The starting design was a helical minibinder of 69 residues, set against the regulatory protein MgsR from Bacillus subtilis.

Target sequence: MEQQLTFYSYPSCTSCRKTKHWLKAHQIEFNERHLFRETPTREELKYILSLTTEGIDEILATRSQTFKNLNLNIEEMTVNEVLELLIEKPKLLRRPILVDNKKLVIGYNPGELLKLSKKKTVHQSA

Starting binder: SREELARLFRIEAGQARRRLRAKAGASPEERRALFERLVRQAAEWLADNGYPNVEDEAIERVLREVRRQ

Structure prediction before any mutation:
């Protein structure tokens, strides 16, 4: 059974639409998770965080007005507090988020997306 | 599993790295207090996720390496 790319997106997100078009144009299969309808679970967020180098800064939409309105002191928040915030307010997540085994791509990034296509597995002909 | 524990450590290390960088210019006393707080927070994080018996020494070793980076 082959590993499948998980594509976390919002329907109205321009970067998400660009990324989806790119994946289809390169014939990459993916399982689409709509962040609005199918919010990432706590365990899914933990796994995403474990693939980052800089932690929560890589996954938070800190430039959004929604985040700025919260006036949070991220420097003082525990990992548990950040996880609960993201479960409650998934709009604070950067988008799209793509996870394929141990690879993570955030945002529309053709250079990083090419690395996902290079992971195509050899199929047995049946 | 050991793989899950490693993932939990990476999550906490990422948070710690950011905070240690943010306080690099603080007083030695403030930096020491931050480090001790980060050790306690990491221990709590690991315990909450099924690993209550990770020794503080192991956590301190990880966090010292993170600080050095």
């Amino acid at each position: 059974m082959e590993q499948q790319l998980t594509f976390y997106s919002y329907p109205s997100c321009t970067s998400c639409r660009k990324t989806k078009h790119w994946l289809k144009a390169h014939q990459i299969e993916f399982n689409e998770r709509h962040l609005f309808r199918e919010t990432p679970t706590r365990e899914e967020l933990k796994y995403i965080l474990s693939l980052t180098t800089e932690g929560i800064d890589e996954i938070l939409a800190t430039r959004s007005q929604t985040f700025k309105n919260l006036n949070l002191n991220i420097e003082e928040m525990t990992v548990n507090e950040v996880l609960e915030l993201l479960i409650e307010k998934p709009k604070l997540l950067r988008r799209p988020i793509l996870v394929d085994n141990k690879k993570l791509v955030i945002g529309y990034n053709p250079g990083e997306l090419l690395k996902l296509s290079k992971k195509k597995t050899v199929h047995q002909s049946a | 599993s050991r793989e899950e524990l490693a993932r939990l450590f990476r999550i906490e290390a990422g948070q710690a790295r950011r905070r240690l960088r943010a306080k690099a210019g603080a007083s030695p006393e403030e930096r020491r207090a931050l480090f001790e707080r980060l050790v306690r927070q990491a221990a709590e994080w690991l315990a909450d996720n099924g690993y209550p018996n990770v020794e503080d020494e192991a956590i301190e070793r990880v966090l010292r390496e993170v600080r050095r980076q």

All structures and outcomes here were computed, not measured, and real binding may differ.

The binder's first helix made most of the contacts. Its I11 nestled among target K46, L49, S50 and V79, and its R7 lay against target Y47 and S50. Binder R10, Q15, R17 and R19 hydrogen-bonded to the target backbone, while R18 and R21 paired with acidic target side chains. From helix 2, W45 covered target K46, V79, N80 and L83, and binder R37, D48 and N49 added polar contacts. Each round mutated the best design so far, the parent sequence.

## Round 1

I11→W + Q41→Y + D48→L gave a far poorer predicted binder and was dropped. In the parent, I11 sat by target L49 and V79, Q41 grazed target T78, and D48 hydrogen-bonded to target N80. The mutant could not be placed reliably. Tryptophan may have been too bulky for the isoleucine's site, but its effect was not isolated.

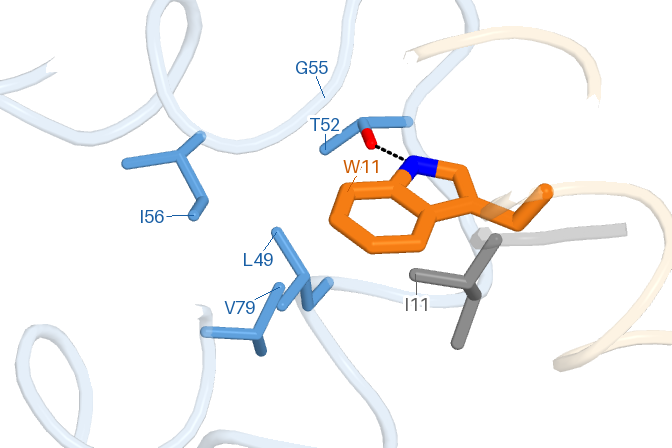
I11→W, with the old binder overlaid on the new pose, showing the old side chain in gray, the new in orange, and target L49, I56 and V79 in blue. Dashes in these pictures mark polar contacts in a single prediction; the text counts only contacts that most of the models share.

## Round 2

Q41→E + R67→K was predicted to be tolerated, without gain, so the parent stayed. On helix 2, E41 lay more fully against target T78 than glutamine had, while position 67 on helix 3 remained off the interface. Helix 1 gained some contacts and lost others, which may have balanced out.

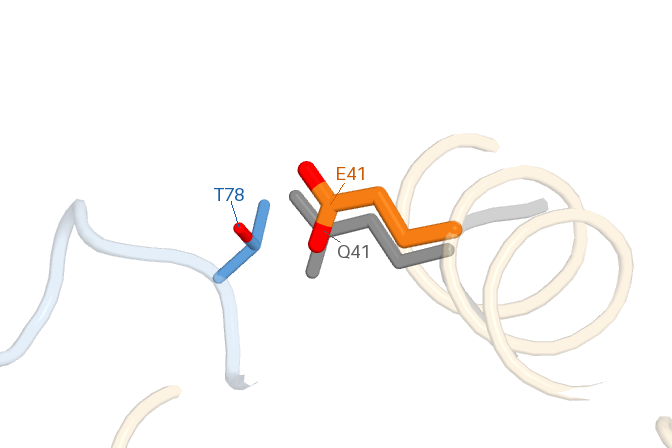
Q41→E beside target T78.

## Round 3

G14→L + F35→A was superior by the score and became the parent sequence. G14, on helix 1, had only brushed target E54, whereas leucine rested on the target loop at T53 and G55. Nearby, binder R10 gained a hydrogen bond to the target T52 backbone and R17 a salt bridge to target E54, although some polar contacts elsewhere disappeared. Position 35 on helix 2 made no lasting contact either way. Leucine plausibly filled a gap and steadied the helix.

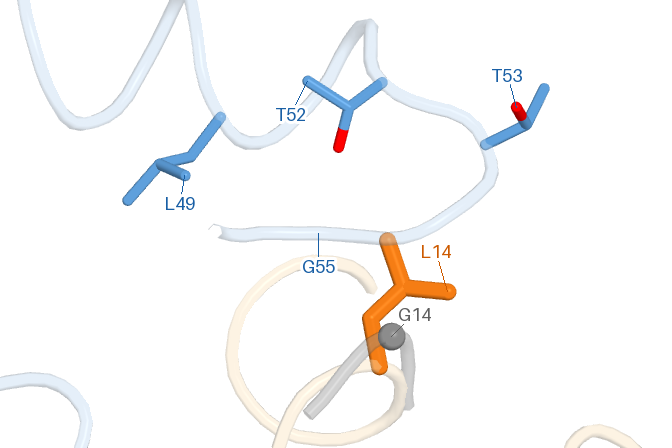
G14→L with target L49, T52, T53 and G55.

## Round 4

E12→R + Q15→L was predicted to be severely damaging and was discarded. On helix 1, E12 had scarcely reached target V79, while Q15 lay against it and hydrogen-bonded to the backbone of target I74 and M77. A leucine side chain cannot make those bonds, but no dependable pose emerged to show the cause.

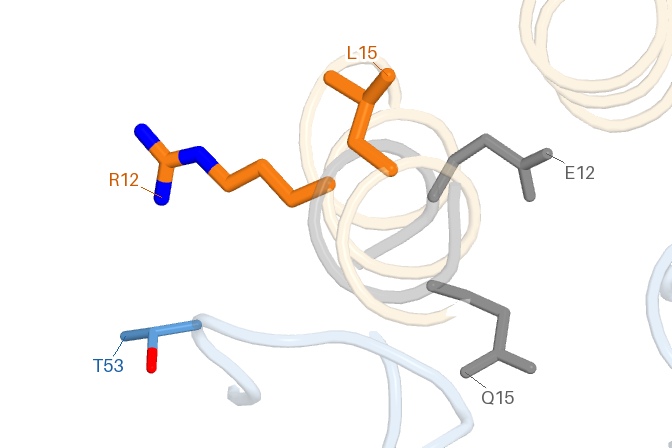
Q15→L + E12→R near target T53, with the old binder overlaid on the new pose.

## Round 5

With E12→G + L14→G + Q15→F, the design was expected to be a weaker binder, and the parent was retained. Position 12 still skimmed target V79, but G14 let go of the loop. F15 traded backbone hydrogen bonds for packing against target I56, T78, V79 and V82, and the salt bridges to target E54 vanished. The glycines may also have loosened helix 1.

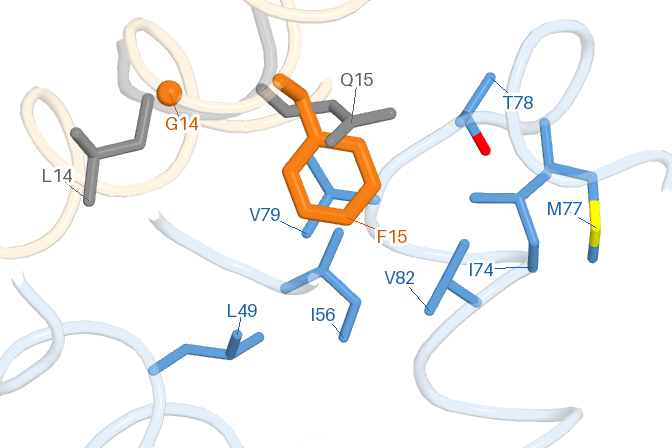
Q15→F + L14→G among target I56, T78, V79 and V82.

## Round 6

R7→L + L14→Y was far inferior by the score and was not kept. The original residues had engaged target Y47 and S50 and the target loop, respectively, and the mutant's placement was uncertain. Tyrosine might have crowded the loop, though losing the arginine could also have mattered.

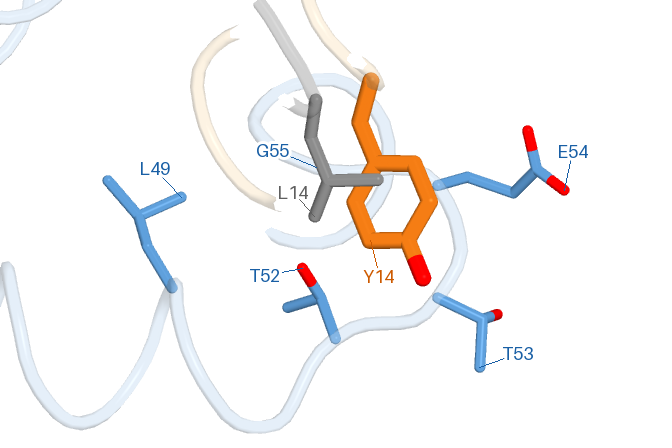
L14→Y with target L49 and loop residues T52 to G55.

## Round 7

L14→G + D56→P produced a poorer predicted binder, leaving the parent in place. Packing against target T53 and G55 disappeared, as did the links from binder R10 to target T52 and from binder R17 to target E54. Binder position 56 stayed clear of the target, though proline could have disturbed helix 3.

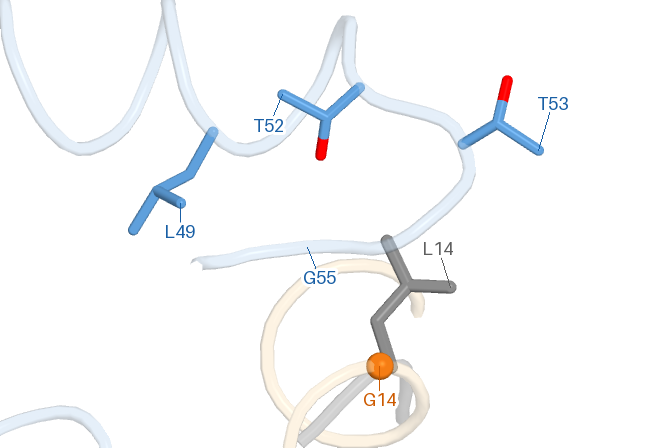
L14→G beside target L49, T52, T53 and G55.

## Round 8

L14→A alone was predicted to be damaging and was set aside. Alanine merely grazed target E54 and G55, and binder R7, R10 and I11 each lost a contact, despite new packing elsewhere. This single mutation supported a contribution from leucine itself. Since alanine also favors helices, the missing ingredient was probably side-chain reach.

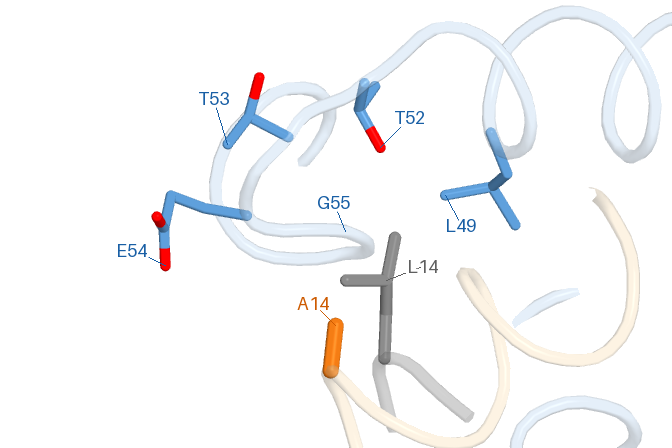
L14→A facing target T53, E54 and G55.

## Round 9

R17→N + W45→S was inferior by the score and went no further. The shorter N17 lost both the hydrogen bond to the target T53 backbone and the salt bridge to target E54. Serine kept only a faint touch on target N80, where tryptophan's broad ring had also covered target K46, V79 and L83. Either loss could have explained the decline.

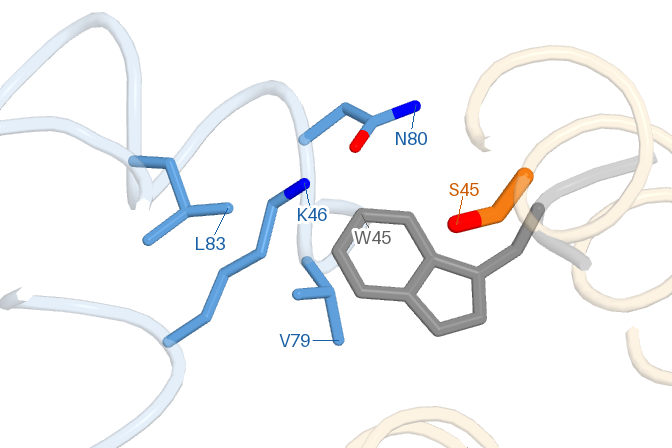
W45→S with target K46, V79, N80 and L83.

## Round 10

The E12→Y + L14→N + N49→D mutant was expected to be a much weaker binder and was rejected. In the parent, E12 was marginal, L14 covered the target loop, and N49 on helix 2 hydrogen-bonded to target K46. Polar asparagine may have been a poor substitute for leucine, but without a trustworthy pose the new contacts were unknown.

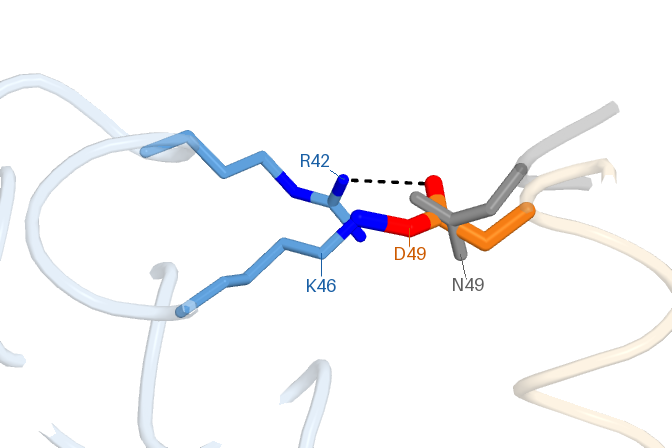
N49→D near target R42 and K46.

## Round 11

N49→E was about equal by the score, and the parent stood. Glutamate replaced the hydrogen bond to target K46 with salt bridges to target R42 and K46. It also approached the negatively charged target E43, and binder W45 lost its packing against target K46. These costs may have cancelled the added attraction.

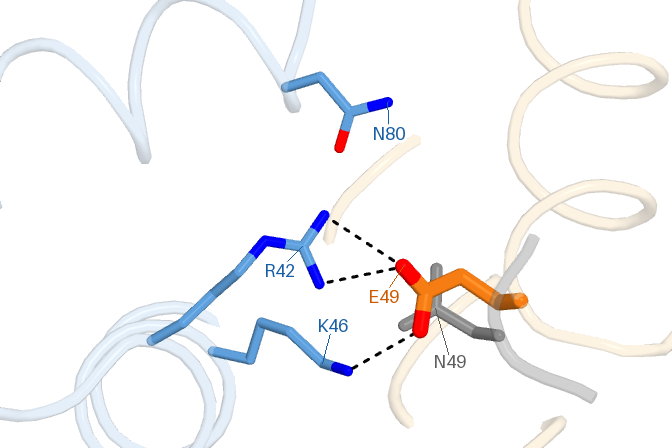
N49→E with target R42, K46 and N80.

## Round 12

R7→H + L14→T + Q15→F made a comparable predicted binder and was not adopted. H7 preserved the contacts with target Y47 and S50, and T14 still rested on target G55. F15 gave up its backbone hydrogen bonds but lay against target T78, V79 and V82, a largely nonpolar patch that could suit a ring. Branched threonine may have partly stood in for leucine, or the other mutations may have compensated.

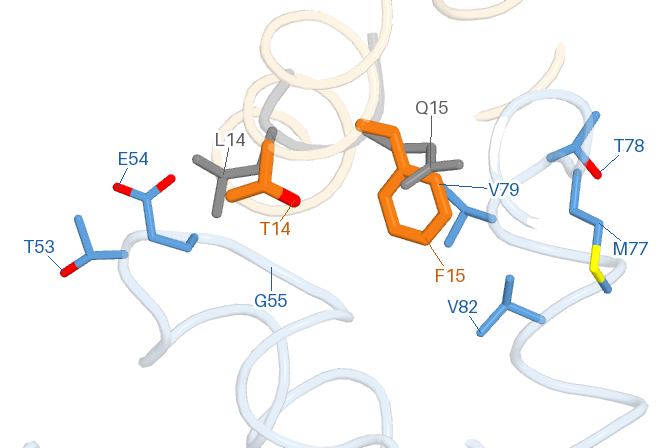
Q15→F + L14→T with target G55, T78, V79 and V82.

## Round 13

R61→A was predicted to be slightly advantageous and was carried forward. Neither side chain at this helix 3 position engaged the target consistently, so the contacts did not explain the small gain.

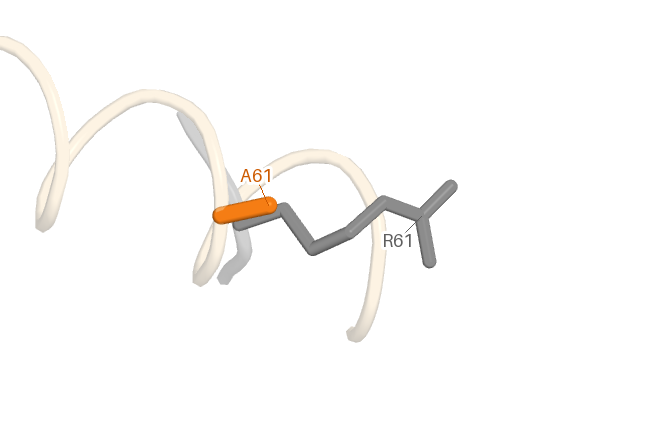
R61→A, with no target residue near enough to draw.

## Round 14

R7→S + L14→S yielded a much poorer predicted binder and was dropped. S7 lost target Y47 and hardly reached target S50, while S14 only skimmed the loop. Binder R10 and R17 also lost their bonds to target T52, T53 and E54. The serines were probably too small to keep this stretch of helix 1 seated.

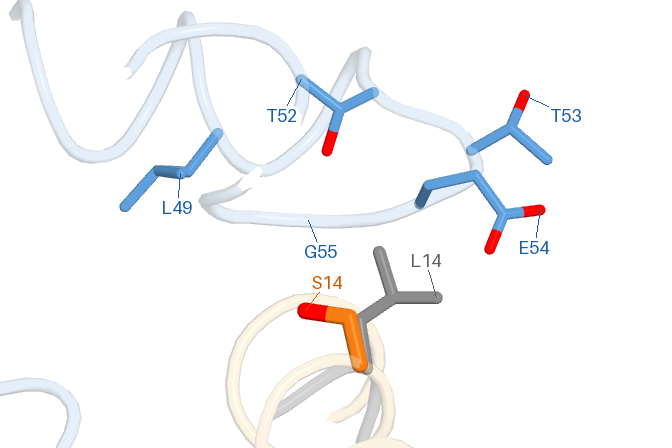
L14→S beside target L49 and T52 to G55.

## Round 15

Q41→E + A47→R + V66→A was expected to give a stronger binder and became the parent sequence. E41 settled against target T78, while binder L14 lost contact with target T53. Binder positions 47 on helix 2 and 66 on helix 3 stayed off the interface. The same E41 contact had come without a gain in round 2, so the source of the improvement remained unclear.

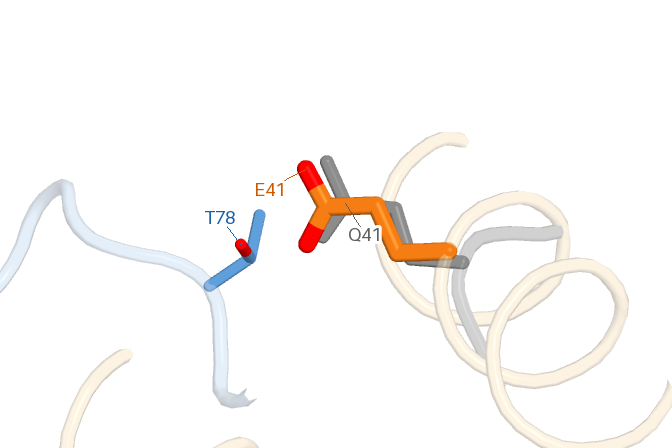
Q41→E next to target T78.

## Round 16

A42→G + N53→D + D56→E was predicted to be roughly neutral, and the parent was kept. These binder positions, in helix 2, a loop and helix 3, had no stable target contact before or after. Binder R21 lost its salt bridge to target E54 and binder E4 neared the like-charged target E43, with little apparent net effect.

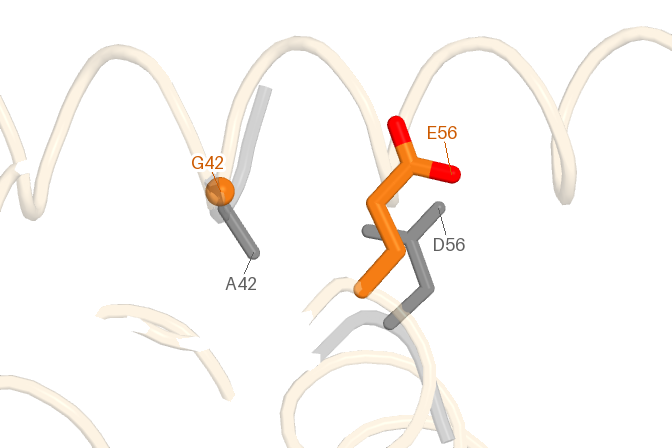
A42→G + D56→E, with no target residue within drawing range.

## The resulting design

The best design came from round 15 and carried G14→L + F35→A + Q41→E + A47→R + R61→A + V66→A. It was far superior to the start by the score, with a moderately confident predicted interface.

Final binder: SREELARLFRIEALQARRRLRAKAGASPEERRALAERLVREAAEWLRDNGYPNVEDEAIEAVLREARRQ

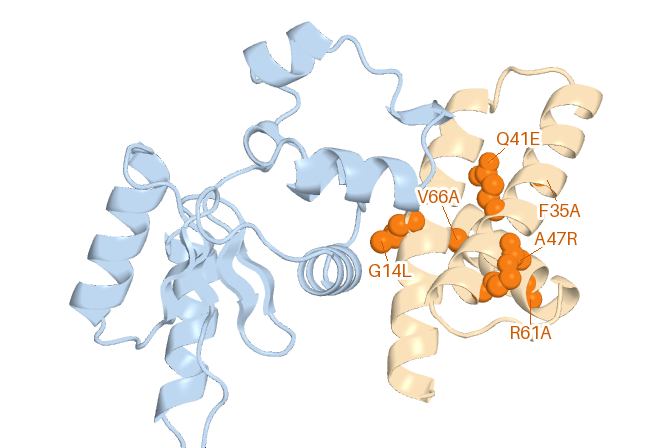
The whole final complex, with the target in pale blue, the binder in pale orange, and side chains changed from the start as orange spheres.

Against MgsR, the predictions favored a first helix that combined nonpolar packing with arginines. The clearest preference was for leucine at binder position 14, against the target loop around G55. Alanine was poorer there, and threonine was tolerated in one combination. The best design kept I11 by target L49 and V79, and R10, R17, R18, R19, R21 and K23 reaching target backbone or acidic groups. Binder position 7 appeared to suit a sizeable side chain, arginine or histidine, and position 15 a hydrogen-bonding glutamine or possibly phenylalanine.

On helix 2, the favored arrangement had aromatic W45 over target V79 and L83, E41 against target T78, and a polar residue at binder position 49 facing target K46, where extra salt bridges brought no predicted gain. The predictions argued against very small residues at binder position 14. Less certainly, because they were seen only in combinations, they also disfavored tyrosine or asparagine there, tryptophan at 11, leucine at 15, and cutting back binder R7, R17 or W45.